# Notebook: a minibinder against a Peptidase M15C domain-containing protein

Target, a Peptidase M15C domain-containing protein from Nitrosomonadales (possibly one domain of it): MSSRSLDDLNQATMQRAVIHMQLCAAKGVELLIYCTLRSNAEQTALYSIGRTKDGKIVTNARAGESAHNPDEFGKASAYDCCPMIGGKPMWDSNHPSWKIVGSCGEEAGLLWAGRWTGKLKESCHFQDPNWRNPT

Starting binder, a 92-residue minibinder: PSDEEIEEFVEEIVEIVLDDPDIELSDENVELLKEFLQSLLENYRDMRDNGNLDDADDMFYRHFAEQVVDLSGSPVPALDEILDMVQEFFSR

This is the structural model for those sequences.
């Protein structure tokens, strides 16, 4: 089972996630963080969809190639989130709250995959811009 | 379809997931999956009602595929079959 805990984020990502949530709350948007750390085995399982398993491709990242996968300290450099509207997750990325979520995450210093183009676009995904160059 | 009819449909989807021998979910994670599917399908209904059919299919497919892996560690087989069931359910 993947993690939903902020404690499984590395320190830089966790600090930015807290700021992200605070900025969203200041604009009236409650943020649900529903994925942080995903193991390499789970990433391999996800990668198999649309390749060796039924379905369409959902990721091009193999084990160790996702910012959700553990760094050298076993921590994630990314998380997935969505706005909560009326106490329920808002999964429709066309809803105006998603612009708030995205821009607040960028203001907090994260890369937002909602800016990515084509099949790589992921409105829920935020990551540390330096996840492959830890210090 | 009503929220109650969606809830019954969610039970049907979860039975298919649990029938896969590679899928192991705790009782807690089964309830999480049900809650997750309910919210996805309520959003799916709203997106379809607004004429956003392709976006609705993509939203459901991506999140369902990811959540099964995130909760069970295994990819669910029959993803295309489950999407067909969803499309049929909301075409009634």
């Amino acid at each position: 089972m993947s993690s939903r805990s902020l404690d499984d984020l590395n320190q830089a990502t966790m600090q930015r996630a807290v700021i992200h949530m605070q900025l969203c709350a200041a604009k009236g948007v409650e943020l649900l963080i529903y994925c942080t750390l995903r193991s390499n085995a789970e990433q391999t399982a996800l990668y198999s969809i649309g390749r060796t398993k039924d379905g369409k491709i959902v990721t091009n990242a193999r084990a160790g190639e996702s910012a959700h996968n553990p760094d050298e300290f076993g921590k994630a450099s990314a998380y997935d989130c969505c706005p909560m509207i009326g106490g329920k997750p808002m999964w429709d990325s066309n809803h105006p709250s998603w612009k708030i979520v995205g821009s607040c995450g960028e203001e907090a210093g994260l890369l937002w995959a909602g800016r990515w183009t084509g099949k790589l676009k992921e409105s829920c995904h935020f990551q540390d811009p330096n996840w492959r160059n830890p210090t | 379809p009503s929220d109650e009819e969606i809830e019954e449909f969610v039970e049907e989807i979860v039975e298919i997931v649990l029938d896969d021998p590679d899928i192991e979910l705790s009782d807690e994670n089964v309830e999480l999956l049900k809650e997750f599917l309910q919210s996805l399908l309520e959003n799916y209904r709203d997106m379809r009602d607004n004429g956003n059919l392709d976006d609705a299919d993509d939203m459901f497919y991506r999140h369902f595929a990811e959540q099964v892996v995130d909760l069970s560690g295994s990819p669910v087989p029959a993803l295309d079959e489950i999407l067909d069931m969803v499309q049929e359910f909301f075409s009634r």

Every structure and every outcome below was computed by a predictive model; nothing was measured in an assay.

## The site and the starting contacts

The target's site combined a helix (Glu42, Ala45, Leu46, Ser48), strand residues (Tyr34, Cys35, Asp80) and several loops, including the stretch from Lys88 to Asn94. Trp91 offered a broad aromatic surface there, with charged Lys88 and Asp92 close by.

The binder met this site mainly with helices 2 and 3. Its Phe36, Leu40, Met59 and His63 lay against target Trp91, its Glu42 formed a salt bridge with target Lys88, and its Tyr61 sat over target Gly55, Lys56 and Val58. This design was the first baseline.

## The Asn52 loop and the face of helix 3

The first mutant combined Asn52 to Gln, Met59 to Tyr, Tyr61 to Gln and Glu66 to Tyr. Loop residue Asn52 had only grazed target Asn94. On helix 3, Met59 packed against target Trp91, Tyr61 packed on Gly55, Lys56 and Val58 while its side chain hydrogen-bonded to the Lys56 backbone, and Glu66 lay on Leu46 with its charge near that of Asp80. The mutant was predicted to bind worse, so the baseline stayed. Tyr66 gained packing on target Arg38 and Val58, but Tyr59 lost most of its hold on Trp91, and Gln61 kept its hydrogen bond while touching only Lys56. Lost packing at 59 and 61 probably mattered, though the four substitutions were not separated.

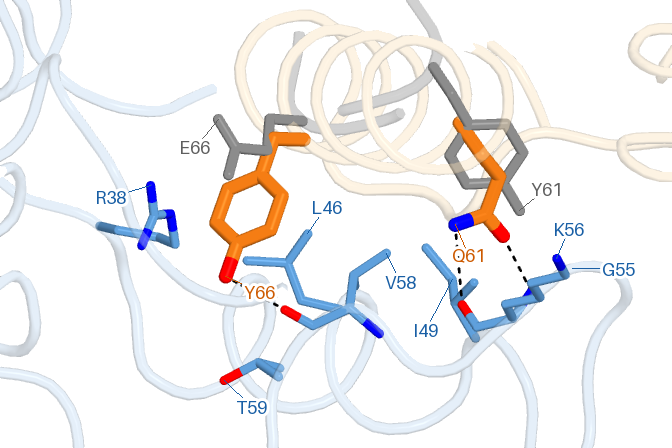
Close-up of Tyr61 to Gln and Glu66 to Tyr, with the old side chains in gray, the new ones in orange and target residues Arg38, Leu46, Ile49, Gly55, Lys56, Val58 and Thr59 in blue. These views use one predicted model apiece and draw its polar contacts as dashes; the discussion ignores those that don't recur across predictions.

Next came Leu32 to Tyr, on helix 2, with Asn52 to Arg. Leu32 had no lasting contact with the target, and Asn52 had its slight touch on Asn94. Predicted binding was improved, and this mutant became the baseline. Tyr32 now lay against target Arg4, while Arg52 formed a salt bridge with target Asp92 and packed on Asn94. The pairing of opposite charges at position 52 is a likely contributor, but the two substitutions arrived together.

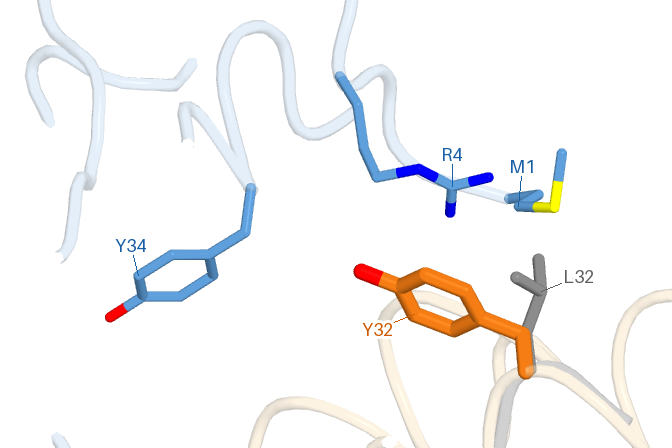
Close-up of Leu32 to Tyr, with target residues Met1, Arg4 and Tyr34.

## Leu71 and its neighbours on helix 3

Another mutant carried Asp55 to Glu and Leu71 to Asp, both on helix 3. In the baseline Asp55 had no steady partner, and Leu71 only brushed target Met1 and Arg4. The pair was expected to hurt binding badly, and the baseline stayed. The whole binder shifted in the model: Asp70 lost backbone hydrogen bonds to target Ser2, and Val69 moved off Leu46. The new side chains themselves made little contact, so this mutant alone did not show which one was responsible.

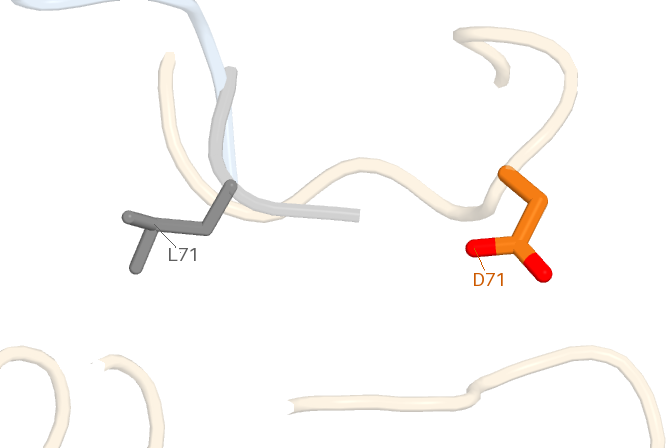
Close-up of Leu71 to Asp, with the old binder laid onto the new pose and no target residue close enough to be drawn.

Leu71 to Asp was then tried alone, replacing the same lightly placed leucine. It too was predicted to bind far worse, and it was not carried forward. Asp71 sat near target Glu42, and the hydrogen bonds between Asp70 and target Ser2 disappeared. Repulsion between two negative charges is the likely reason, and here no other substitution shared the blame.

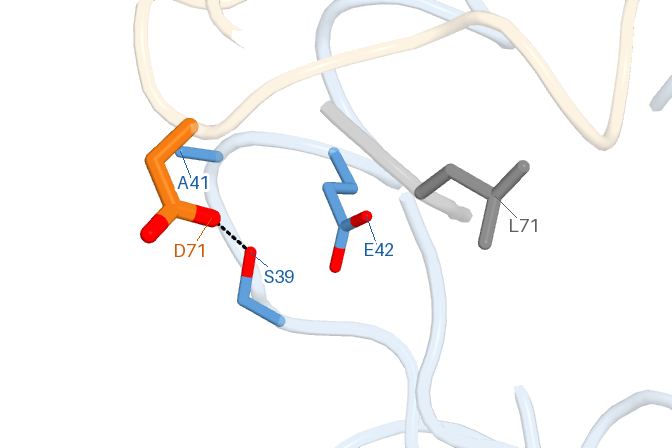
Close-up of Leu71 to Asp alone, with the old binder laid onto the new pose and target residues Ser39, Ala41 and Glu42.

## Helix 2 at the Trp91 loop, and Asp70 across from it

One mutant changed Asn43 to Arg on helix 2 and Pro75 to Met in a loop. The Asn43 side chain had hydrogen-bonded to the backbone of target Pro89 and Trp91 and packed on Trp91; Pro75 had packed on Ile49 and Lys53. Predicted binding was sharply reduced, and the baseline stayed. Met75 kept its contacts. Arg43 spread over target Met90, Trp91 and Asp92 but lost both hydrogen bonds, which may account for much of the drop, although the pair was not split.

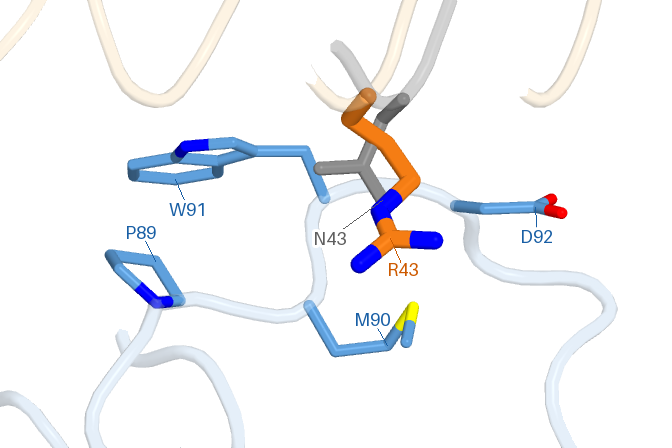
Close-up of Asn43 to Arg, with target residues Pro89, Met90, Trp91 and Asp92.

A four-part mutant followed: Tyr32 to Ser, Glu42 to Ala, Tyr61 to Phe and Asp70 to Glu. Tyr32 had packed on target Arg4, and Glu42 had formed its salt bridge with Lys88. Tyr61 had packed on Lys56 and Val58 with a hydrogen bond to the Lys56 backbone. Asp70 had hydrogen-bonded to Ser2 and paired with Arg38, with target Glu42 uncomfortably near. The mutant was predicted to bind worse and was set aside. Ser32 and Ala42 made no lasting contact, Phe61 packed well but lost the hydrogen bond, and Glu70 kept Arg38 while coming close to target Asp80. The missing salt bridge to Lys88 may be part of the cost; the shares cannot be divided.

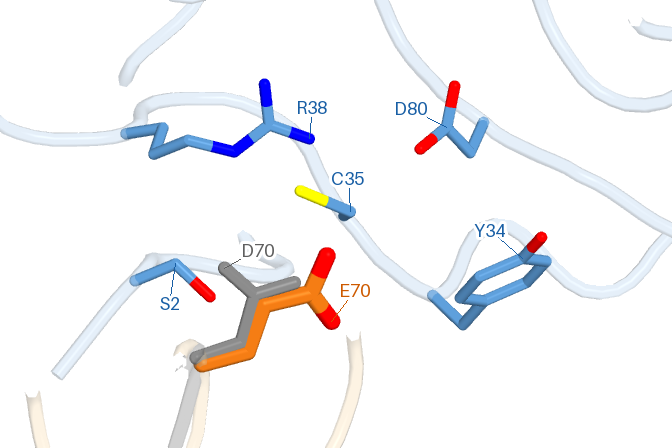
Close-up of Asp70 to Glu, with target residues Ser2, Tyr34, Cys35, Arg38 and Asp80.

The next mutant joined Asn43 to Ser, Arg62 to Lys, Asp70 to Gln and Val76 to Leu. Asn43 and Asp70 had the contacts already described; Arg62, on helix 3, had only grazed target Lys119, Lys121 and Glu122, and loop residue Val76 had touched nothing. Predicted binding was improved, and this became the baseline. Ser43 kept a hydrogen bond to the Trp91 backbone. The Lys62 side chain hydrogen-bonded to the Val58 backbone and packed on Glu122. Gln70 packed on Ser2 and Cys35, and its side chain hydrogen-bonded to the Tyr34 backbone. Leu76 still had no partner. Removing a negative charge near target Glu42 may have helped, but no single substitution can be credited.

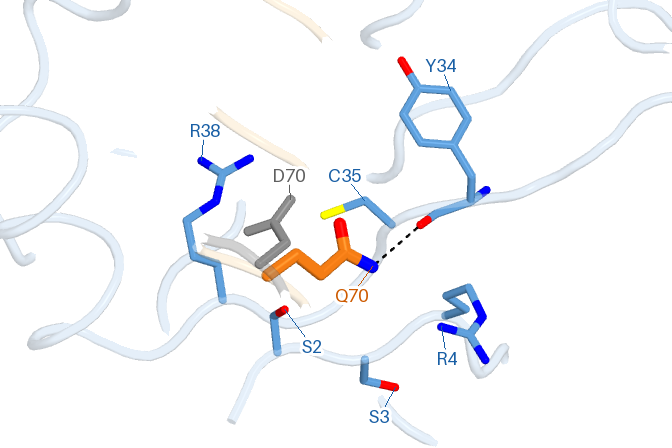
Close-up of Asp70 to Gln, with target residues Ser2, Ser3, Arg4, Tyr34, Cys35 and Arg38.

## The middle of helix 3

His63 to Val and Glu66 to Val were tested together. His63 had packed on target Trp91, and Glu66 on Leu46, near Asp80. The mutant was predicted to bind worse, leaving the baseline in place. Both valines kept those main contacts, while nearby Val69 lost Ala45 and Gln70 exchanged its Tyr34 hydrogen bond for one to Arg38. These modest changes do not clearly explain the result.

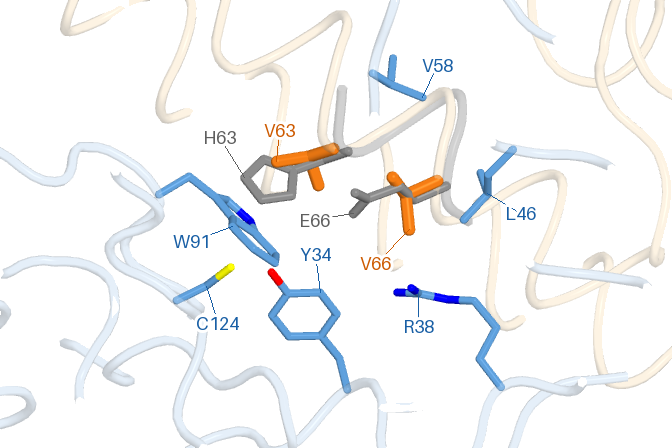
Close-up of His63 to Val and Glu66 to Val, with target residues Tyr34, Arg38, Leu46, Val58, Trp91 and Cys124.

Asp55 to Glu was now made alone, at a position without a steady target contact. Predicted binding was essentially unchanged, and the substitution was not kept. Glu55 reached toward target Asp92, a like charge, with no visible penalty. This fits the view that Leu71 to Asp caused the damage in the earlier pair.

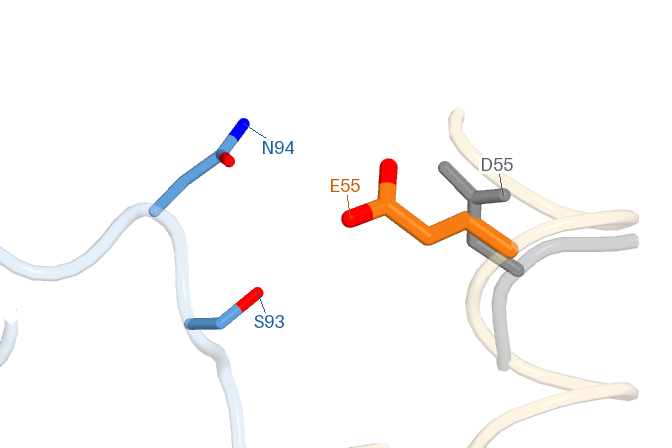
Close-up of Asp55 to Glu, with target residues Ser93 and Asn94.

Four substitutions came next: Asp3 to Glu on helix 1, and Ala65 to Leu, Val69 to Arg and Gln70 to Asn on helix 3. Asp3 had brushed target Lys88, and Ala65 had brushed Leu46, Ile49 and Val58. Val69 had packed on target Glu42, Ala45 and Leu46, and Gln70 had its contacts with Ser2, Cys35 and Tyr34. The mutant was expected to hurt binding severely, and the baseline stayed. Glu3 gained a salt bridge with Lys88, but Leu65 found no partner, Asn70 kept only a backbone hydrogen bond with Ser2, and Tyr61 and Glu66 lost packing. Putting a long, charged arginine where a compact valine had packed may have disturbed this region, though the set was never separated.

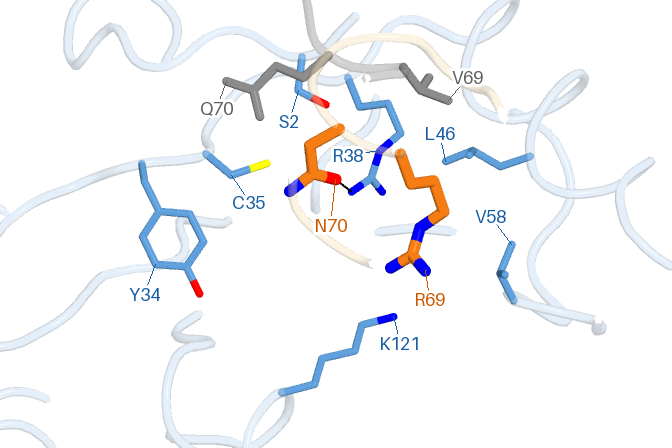
Close-up of Val69 to Arg and Gln70 to Asn, with target residues Ser2, Tyr34, Cys35, Arg38, Leu46, Val58 and Lys121.

## The N-terminus and the outer side of helix 3

Pro1 to Met changed the binder's first residue, which lay away from the target. The mutant was predicted to bind better and became the baseline. Met1 of the binder touched nothing on the target either, so the contacts offer no explanation.

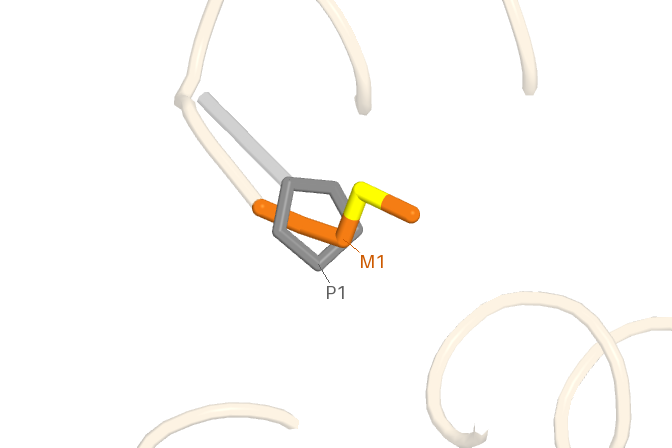
Close-up of Pro1 to Met, with no target residue close enough to be drawn.

Asp58 to Asn, on helix 3, also replaced a residue with no steady target contact. Predicted binding was unchanged, and the baseline stayed. Asn58 made no lasting contact, in keeping with a position that contributes little.

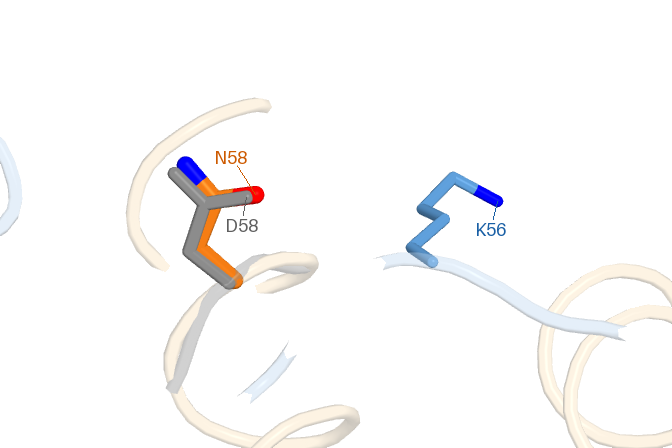
Close-up of Asp58 to Asn, with target residue Lys56.

## The packing surfaces of helices 2 and 3

One mutant held Phe36 to Met, Leu40 to Ile, Lys62 to Leu and Val69 to Ile. Phe36 and Leu40 had packed on target Trp91, Lys62 had hydrogen-bonded to the Val58 backbone and packed on Glu122, and Val69 had rested on Glu42, Ala45 and Leu46. It was predicted to bind far worse and was not carried forward. Met36 and Ile40 still met Trp91, but Leu62 barely reached the target and Ile69 kept only Leu46. Leucine's side chain cannot form the hydrogen bond that Lys62 made, a plausible part of a loss shared among four substitutions.

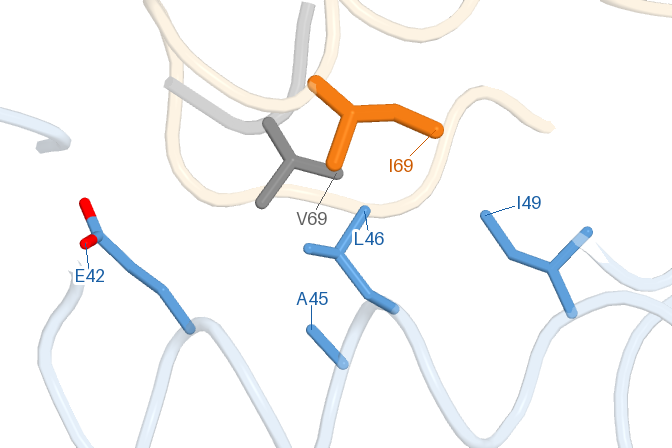
Close-up of Val69 to Ile, with target residues Glu42, Ala45, Leu46 and Ile49.

Leu71 to Val altered a side chain that only skimmed target Arg4. Predicted binding held level, and the baseline stayed. Val71 had no steady contact. Unlike aspartate, valine brought no charge near target Glu42, which probably explains the difference.

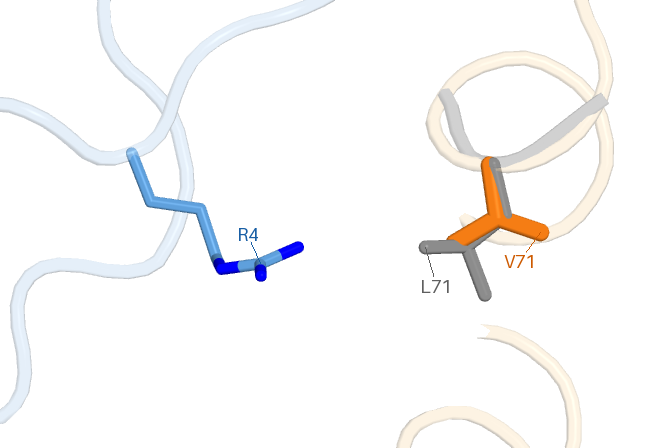
Close-up of Leu71 to Val, with target residue Arg4.

His63 to Leu was paired with Gln70 to Gly. His63 had packed on Trp91, and Gln70 had packed on Ser2 and Cys35 and hydrogen-bonded to the Tyr34 backbone. The mutant was predicted to bind about as well as the baseline, which was retained. Leu63 packed on both Tyr34 and Trp91, while Gly70 held Ser2 through backbone hydrogen bonds. The added packing may have offset the lost glutamine side chain.

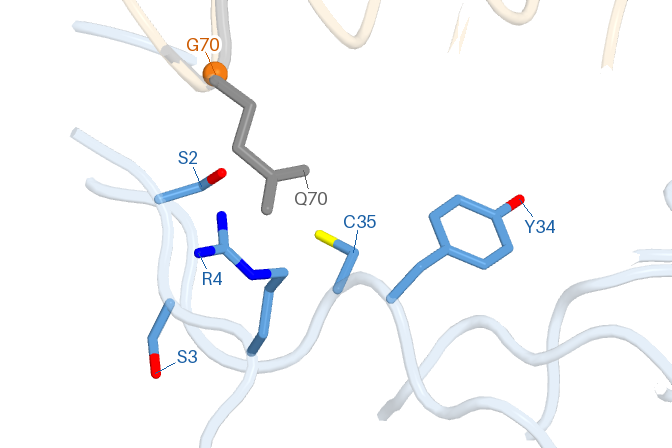
Close-up of Gln70 to Gly, with target residues Ser2, Ser3, Arg4, Tyr34 and Cys35.

A further mutant combined Phe36 to Met, Met47 to Leu, Tyr61 to Trp and Glu66 to Ala. Phe36 had packed on Trp91, Met47 on Asp92, Tyr61 on Gly55, Lys56 and Val58, and Glu66 on Leu46. Predicted binding was greatly reduced, and the baseline stayed. Met36 and Leu47 kept their partners. Trp61 retained the Lys56 hydrogen bond but lost Val58, Ala66 hardly met Leu46, and Lys62 lost its contacts with Val58 and Glu122. The bulk of tryptophan may have upset this packing, but the substitutions remain entangled.

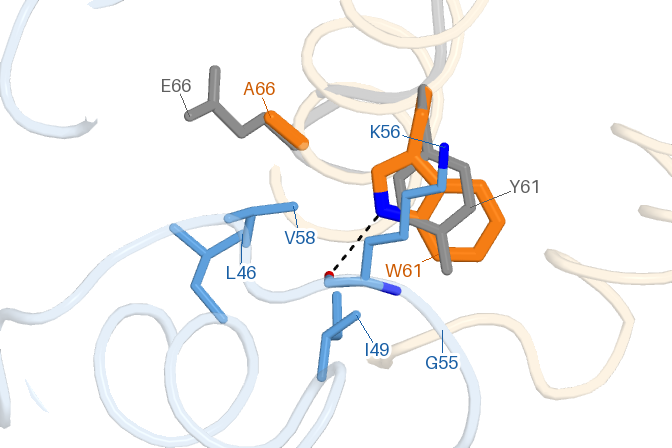
Close-up of Tyr61 to Trp and Glu66 to Ala, with target residues Leu46, Ile49, Gly55, Lys56 and Val58.

Tyr32 to Leu, Lys62 to Arg, His63 to Pro and Pro77 to Ser formed another mutant. Tyr32 had packed on Arg4, Lys62 on Glu122 with its Val58 hydrogen bond, and His63 on Trp91; loop residue Pro77 had only grazed Asp54. Predicted binding was unchanged, and the baseline was kept. Leu32 and Pro63 lost their contacts and Ser77 still grazed Asp54, but Arg62 kept the hydrogen bond and added a salt bridge with Glu122. That gain may have balanced the losses.

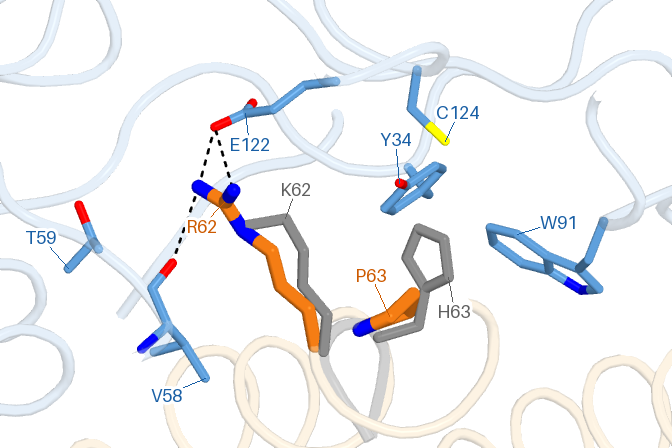
Close-up of Lys62 to Arg and His63 to Pro, with target residues Tyr34, Val58, Thr59, Trp91, Glu122 and Cys124.

## The best design and what this target wants

The best design was the Pro1 to Met mutant, which also carried Tyr32, Ser43, Arg52, Lys62, Gln70 and Leu76. It was predicted to bind far better than the starting design.

Best design: MSDEEIEEFVEEIVEIVLDDPDIELSDENVEYLKEFLQSLLESYRDMRDNGRLDDADDMFYKHFAEQVVQLSGSPLPALDEILDMVQEFFSR

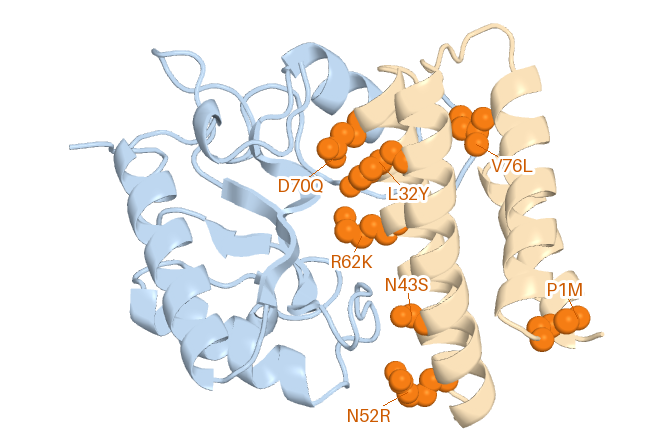
The whole final complex, with the target in pale blue, the binder in pale orange and the side chains that differ from the start as orange spheres.

The predictions favor a binder that covers target Trp91 with Phe36, Leu40 and Met59. Phe36 to Met appeared in two much weaker mutants, always in company, so keeping the aromatic ring is the cautious choice. Position 63 looked more tolerant. Position 43 suits a small polar side chain that can hydrogen-bond to the loop backbone; arginine there coincided with a large predicted loss.

Charge should complement the target: Glu42 faces Lys88, Arg52 faces Asp92, and Lys62 or Arg62 can serve both the Val58 backbone and Glu122. The clearest warning is at position 71, where aspartate alone was costly near target Glu42 but valine was neutral.

Tyr61 combines packing with a hydrogen bond, and glutamine, phenylalanine and tryptophan all appeared there in weaker mutants, though never alone. Val69 seems to want to stay compact and uncharged, again on mixed evidence. Gln70 is favored, with glycine tolerated alongside Leu63. Glu66 remains a puzzle: it sits near Asp80, yet every mutant replacing it was predicted to be weaker. Positions 55 and 58 had little effect when changed alone, and the benefit of Met1 remains unexplained.